Designing a nanobody against a GYD family protein

The target was a GYD family protein from Bradyrhizobium. Its site consisted of one face of a helix and the neighboring strand.

Target sequence: MKYVLLGNLSPEWASRQSERIGKAKARLDNLGIKIESIHYTQGYYDFVDVIDAPNAEAVLAFSVWYSTQGLGRIQSMPAFDAKSFETAIKNAAG

Starting nanobody: QVQLVETGGGLVQAGGSLRLSCAASGNISSFNSLGWYRQAPGKQRELVAAIVSNGRTIYADSVQGRFTISRDNAKNAVYLQMNSLTPEDTAVYFCNAWRILSGSTFGVDDYWGQGTQVTVSS

A model of the two together, with the target as the first chain:
């Protein structure tokens, strides 16, 4: 399943890019989560990622771990392709 | 596309040493992370060791002080020296190379080898 992650980096870790990414990649691999894309953003959020995860519990585990390690905070949103969205439109109509 | 091939696995007695090698089919100098992972039967795959782009290393707590990761950019190779092996180190070991793509793609390359078996007898 695809998710969009919206994240904020802690001040301690914002400039420690190489180490932070290495730790996060290792944890994502342990949870069976694949990164599809990474965007660094200017504004309220510091990064936006697209990921593929086995289930919502894996995404929750990553988000909790990220916070408990002091790396930052993550919000996550399940993401749907256009076909799934059109099916949802039909189901709502009916 | 980059292919990764692990060698150096095998059977070793507890207390022994092995050196794993990972040969890459392409240039490894551009990767954000080069690493070794392992997966024991019935367990999740876990990081063993990684070298990140600024040269810093990351080790799992269970291998700290016993294992050493290194790289040779000229040979496009990554190595894992494993000393003081215990039966708990028995697993399939995988080489991984990962990078964030630049430009408008925003994608990632995430390459994995097929793995090499390490078996540590008591």
């Amino acid at each position: 399943m695809k998710y969009v992650l919206l994240g904020n980096l802690s001040p301690e870790w914002a400039s420690r890019q190489s180490e932070r990414i290495g730790k996060a990649k290792a944890r994502l691999d342990n949870l069976g989560i694949k990164i599809e894309s990474i965007h660094y953003t200017q504004g309220y959020y510091d990064f936006v990622d697209v990921i593929d995860a086995p289930n919502a519990e894996a995404v929750l585990a990553f988000s909790v771990w990220y916070s408990t390690q002091g790396l930052g905070r993550i919000q996550s949103m399940p993401a749907f392709d256009a076909k799934s969205f059109e099916t949802a439109i039909k189901n709502a109509a009916g | 596309q980059v292919q990764l091939v692990e060698t150096g696995g095998g059977l070793v007695q507890a207390g022994g040493s092995l050196r794993l090698s990972c040969a890459a089919s392409g240039n490894i100098s551009s990767f954000n992370s080069l690493g070794w992972y392992r997966q024991a039967p019935g367990k999740q795959r876990e990081l063993v060791a990684a070298i990140v782009s600024n040269g810093r290393t990351i080790y799992a707590d269970s291998v700290q002080g016993r294992f050493t990761i290194s790289r040779d950019n000229a040979k496009n190779a990554v190595y894992l020296q494993m000393n003081s092996l215990t039966p708990e180190d028995t697993a399939v070991y995988f080489c991984n190379a990962w990078r964030i793509l630049s430009g408008s793609t925003f994608g990632v390359d995430d390459y994995w080898g097929q793995g090499t078996q390490v078996t540590v007898s008591s």

Every structure and effect on binding described here came from computation rather than experiment. Numbering runs sequentially along each chain, without an antibody scheme.

At the start, the binder's CDR2 lay against target Ser18 and Gly22, while its framework met Ala26, Asp29 and Asn30 farther along the helix. CDR3 covered target Ile21, Ile35 and Ile38 and formed a salt bridge with Lys25. This nanobody was the first working design.

With threonine in place of Val52 in CDR2, the binder was predicted to hold the target more loosely than the starting design did. Both side chains rested on target Ser18, but the framework lost its Tyr37 contact with target Ala26 and its Arg45 hydrogen bond to target Asn30. Threonine resembles valine in shape, so its added polarity may have been the cost. Valine stayed.

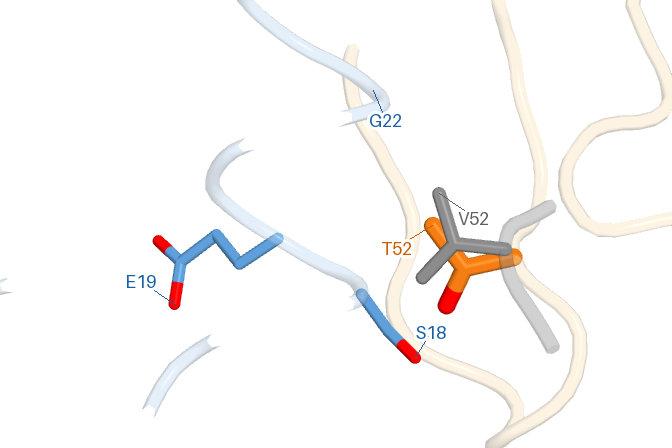
Threonine (orange) in place of binder Val52 (gray), with target Ser18, Glu19 and Gly22 in blue. Dashes in these pictures mark polar contacts in a single prediction; the description keeps to bonds found in a majority of the models.

With leucine in place of both Ser33 in CDR1 and Ile58 in CDR2, predicted binding improved. Ser33 had made no lasting contact, whereas Leu33 lay against target Gly22 and Lys25. Leu58 kept the contact with target Gly22 and added Lys23. Glycine leaves room on a helix surface that nonpolar side chains can fill, a plausible explanation, although neither change was tested alone. Both entered the working design.

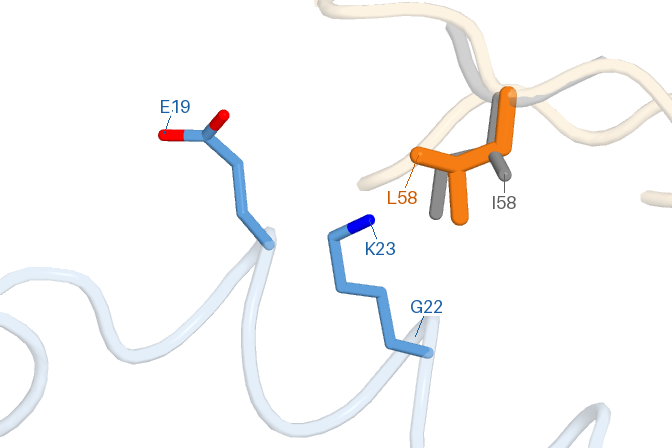
Leucine in place of binder Ile58, with target Glu19, Gly22 and Lys23.

For the binder carrying valine in place of Ile100 in CDR3, modelled association was strongly disfavored relative to the working design. Valine still touched target Ile38 and also met Ile21, but binder Val52 and Asn54 came away from target Ser18. The shorter side chain may have altered how the loops sat. Isoleucine was retained.

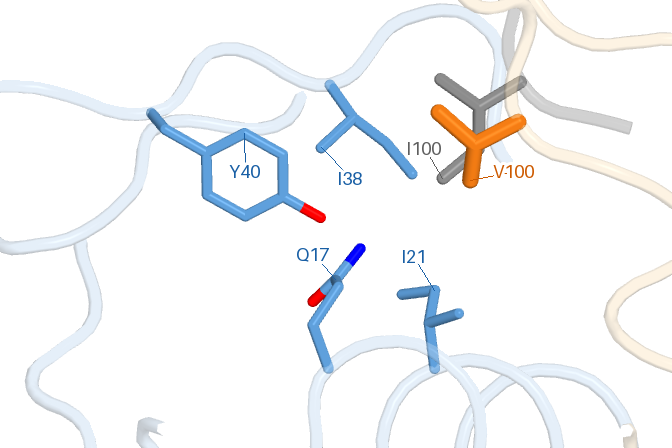
Valine in place of binder Ile100, with target Gln17, Ile21, Ile38 and Tyr40.

With threonine in place of Val108 in CDR3, binding appeared enhanced in the model. Valine had leaned on target Ile35 and Ile38. Threonine preserved the Ile38 contact and hydrogen-bonded to the backbone of Ile35, suggesting that a hydroxyl paid off where it had a partner. Thr108 was carried forward.

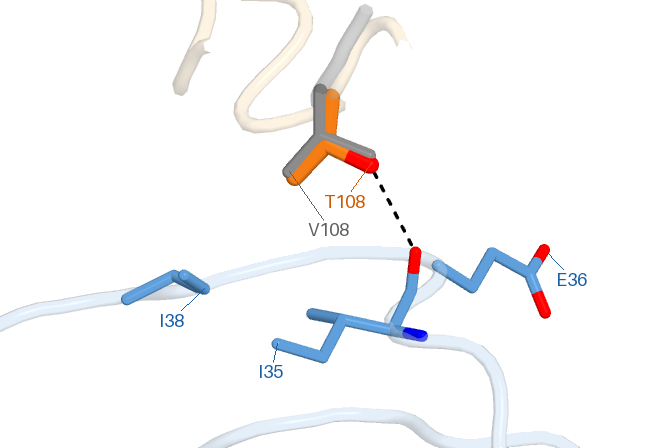
Threonine in place of binder Val108, with target Ile35, Glu36 and Ile38.

Threonine in place of Val52, tried on this updated working design, was a step back in predicted binding. It again touched target Ser18 without gaining a hydrogen bond, and binder Asn54 lost its contact with that serine. A hydroxyl that gives up water without finding a partner is costly, which may have applied here. The change was dropped.

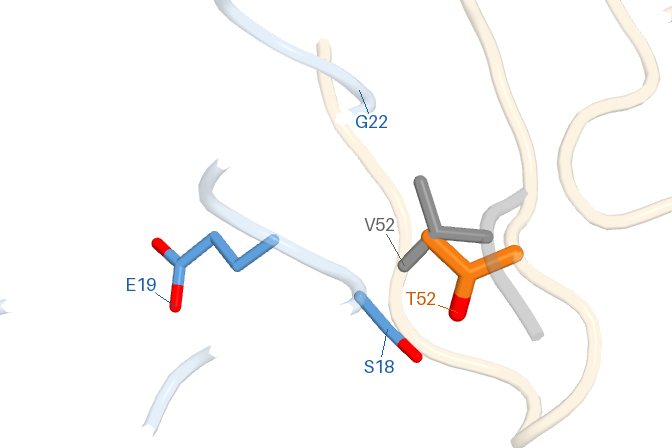
Threonine in place of binder Val52, beside target Ser18, Glu19 and Gly22.

Arginine in place of Leu58 made the computed binding far worse. Leucine had covered target Gly22, whereas arginine lay against Lys23, and binder Tyr37 lost touch with target Ala26. Giving up a nonpolar contact while bringing positive charges together probably explained the penalty. Leucine remained.

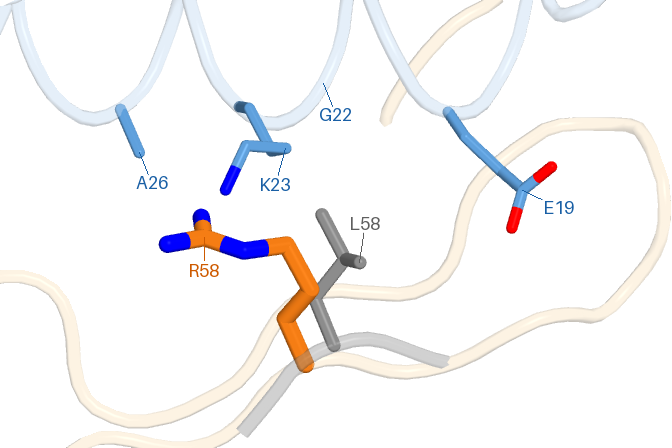
Arginine in place of binder Leu58, with target Glu19, Gly22, Lys23 and Ala26.

With histidine in place of Val52, the binder was expected to grip far more loosely than the working design. Histidine still met target Ser18, but binder Ser53 lost its hydrogen bond to that residue, and binder Asn54 traded packing against it for a hydrogen bond. The polar ring seemed to fit poorly among its neighbors, and it was not adopted.

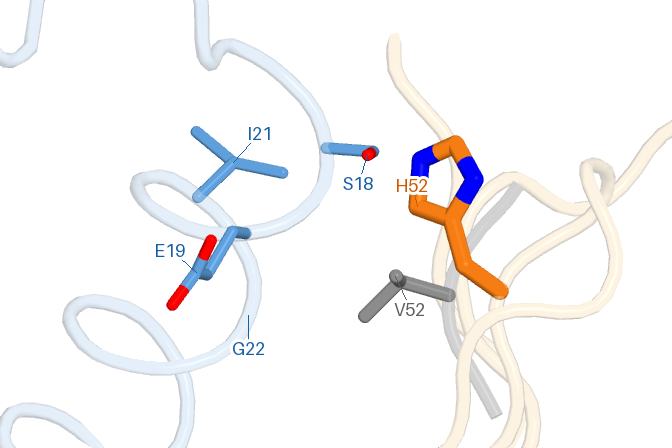
Histidine in place of binder Val52, with target Ser18, Glu19, Ile21 and Gly22.

With proline in place of Leu33 and tryptophan in place of Phe106 in CDR3, predicted binding fell sharply. Proline still touched target Gly22 and Lys25, and tryptophan kept the backbone hydrogen bond with target Ile38 and the contact with His39. The losses lay elsewhere, at binder Tyr37, Arg45 and Asn54. Either proline's rigidity or tryptophan's bulk could have disturbed the fit, and neither was kept.

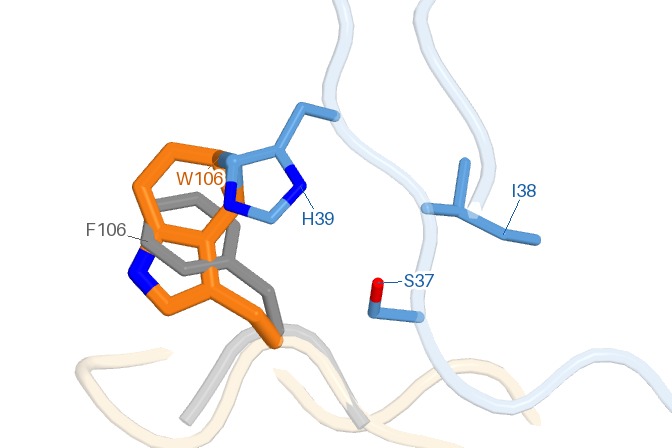
Tryptophan in place of binder Phe106, with target Ser37, Ile38 and His39.

For the design with asparagine in place of Leu58 and valine in place of Ile100, computed association was much less favorable. Asparagine gave up target Gly22 and found no stable partner. Valine again met target Ile21 and Ile38, and binder Val52 again left target Ser18. Since Val100 alone had been very damaging earlier, asparagine's share was uncertain. The working design stood.

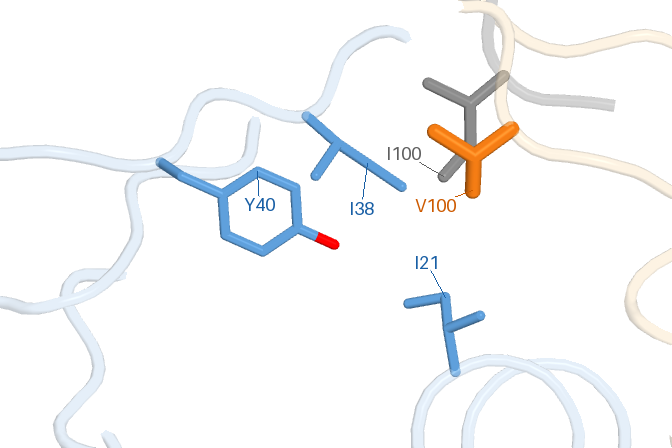
Valine in place of binder Ile100, with target Ile21, Ile38 and Tyr40.

With leucine in place of Thr57 in CDR2, modelled binding appeared stronger. Neither residue made a persistent contact with the target, so the contacts did not explain the gain. Leu57 joined the working design.

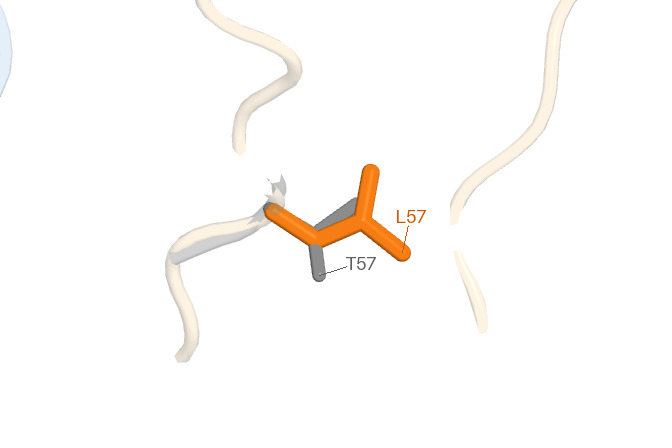
Leucine in place of binder Thr57, with no target residue near enough to be drawn.

Leucine in place of Val52 brought essentially no change in predicted binding. It maintained the contact with target Ser18 and extended to Glu19. Set beside threonine and histidine, this suggested that aliphatic character mattered more here than exact size. The working design kept valine.

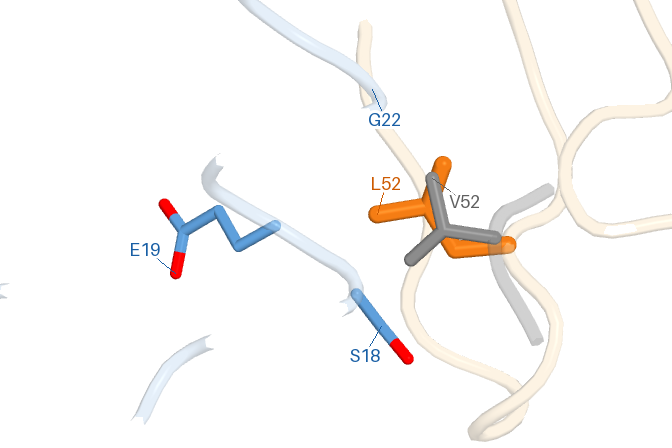
Leucine in place of binder Val52, with target Ser18, Glu19 and Gly22.

Methionine in place of Trp98 in CDR3 made the nanobody bind far worse in the model. Tryptophan had spanned target Ile21 and Lys25 on the helix and Ile35 and Ile38 on the strand. Methionine reached only the helix, at Ser18, Ile21 and Lys25. The whole binder shifted, losing its Leu33 contacts and the hydrogen bond from Tyr37 to target Asp29. A thin, flexible chain apparently could not replace the broad ring, which was retained.

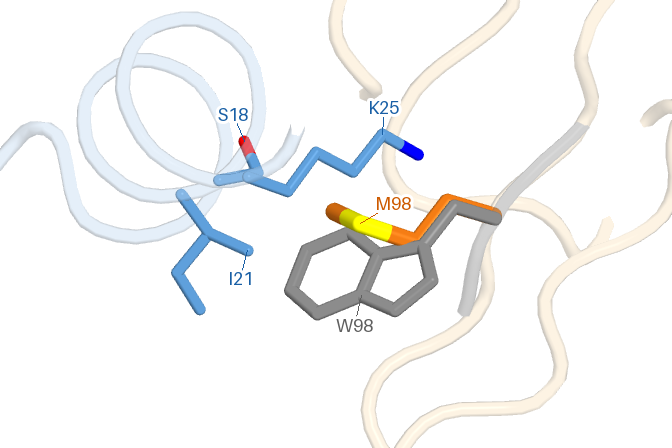
Methionine in place of binder Trp98, with target Ser18, Ile21 and Lys25 and the old binder laid onto the new pose.

With glycine in place of Phe106, the binder was predicted to hold on about as tightly as the working design. The contact with target His39 vanished, but the backbone hydrogen bond with Ile38, which needs no side chain, survived. Binder Ser104 gained a backbone hydrogen bond to target His39, perhaps compensating, while binder Thr108 slipped off target Ile38. The ring seemed dispensable, though it stayed in the working design.

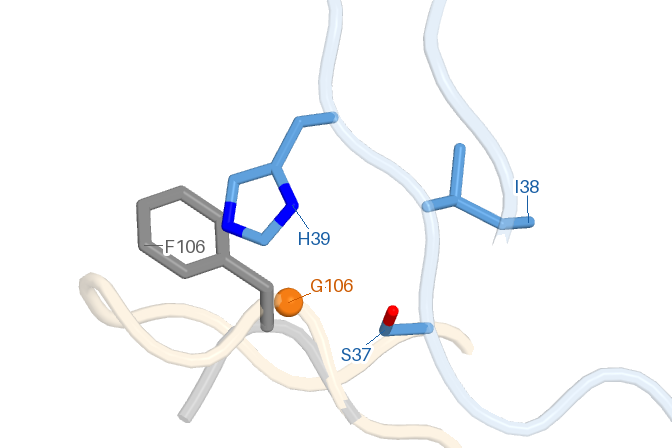
Glycine in place of binder Phe106, with target Ser37, Ile38 and His39.

With tyrosine in place of Phe106 and serine in place of Asp110, both in CDR3, computed binding was greatly reduced. Tyrosine touched target His39 but lost the backbone bond with Ile38. Aspartate, though close to the like charge of target Asp29, had formed the salt bridge with Lys25, which serine merely grazed. Either loss could have been responsible, and both changes were discarded.

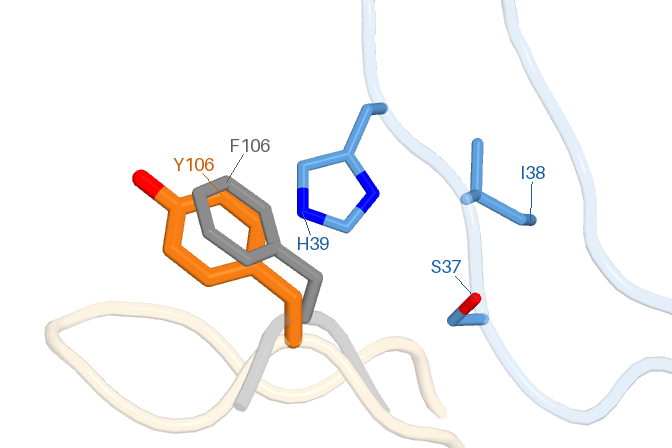
Tyrosine in place of binder Phe106, with target Ser37, Ile38 and His39.

For the binder carrying threonine in place of Leu57 and phenylalanine in place of Trp98, predicted association was disfavored relative to the working design. Position 57 remained out of contact. Phenylalanine kept target Lys25 but lost Ile21, Ile35 and Ile38. The smaller ring may have contributed, but undoing the helpful Leu57 could itself account for a decline. Neither change was kept.

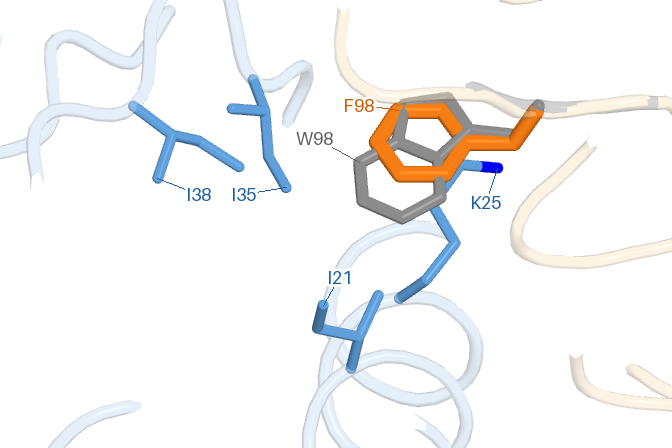
Phenylalanine in place of binder Trp98, with target Ile21, Lys25, Ile35 and Ile38.

With serine in place of Leu33 and proline in place of Ile100, modelled binding appeared greatly diminished. Serine surrendered the contacts with target Gly22 and Lys25, and proline scarcely reached Ile38. Thinner nonpolar packing was a likely cause, though the two effects could not be separated. The working design was left as it was.

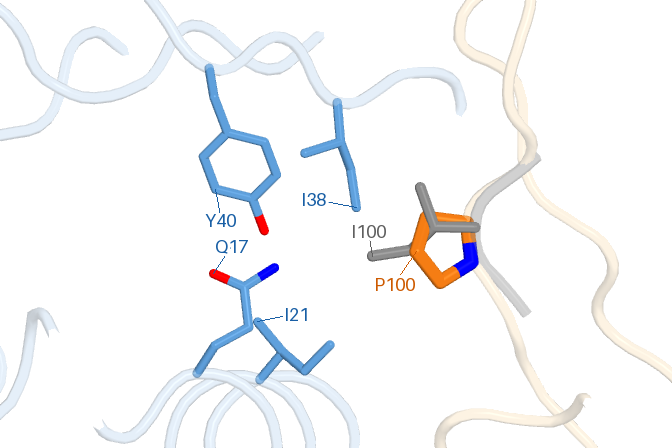
Proline in place of binder Ile100, with target Gln17, Ile21, Ile38 and Tyr40.

The best design overall carried leucine in place of Ser33, Thr57 and Ile58, and threonine in place of Val108. It was predicted to bind far better than the starting nanobody, and its interface was modelled with confidence.

Final sequence: QVQLVETGGGLVQAGGSLRLSCAASGNISSFNLLGWYRQAPGKQRELVAAIVSNGRLLYADSVQGRFTISRDNAKNAVYLQMNSLTPEDTAVYFCNAWRILSGSTFGTDDYWGQGTQVTVSS

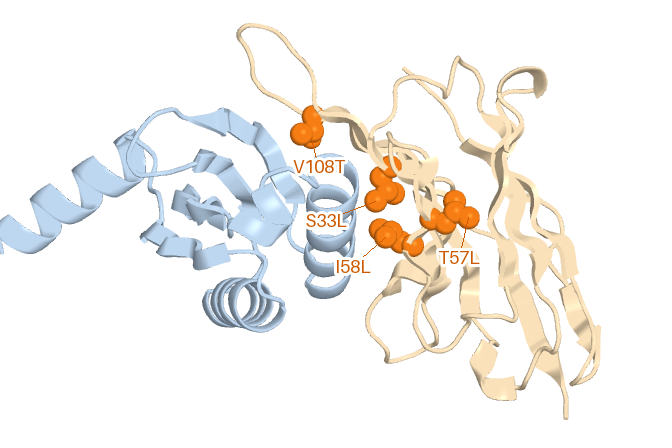
The final complex, with the target pale blue, the binder pale orange and the side chains that differ from the start as orange spheres.

The predictions favored a binder that covered helix and strand together. At the center, they preferred the broad ring of Trp98 across the target's isoleucines, with Ile100 beside target Ile38. Along the helix they favored aliphatic side chains: the leucine pair at binder positions 33 and 58 around target Gly22, and valine or leucine at 52 against target Ser18. Leucine at 57 helped without an evident contact.

The favored polar groups had partners. Binder Thr108 bonded to the backbone of target Ile35, Asp110 paired with target Lys25, and Tyr37 bonded to target Asp29, although only the first was tested alone. At binder position 106, the backbone bond seemed to matter more than the ring. The predictions argued against polar residues at 52, arginine at 58 beside target Lys23, and smaller side chains at 98 or 100. Prolines at 33 or 100 and removal of the salt bridge also warranted caution, though each was seen only alongside another change.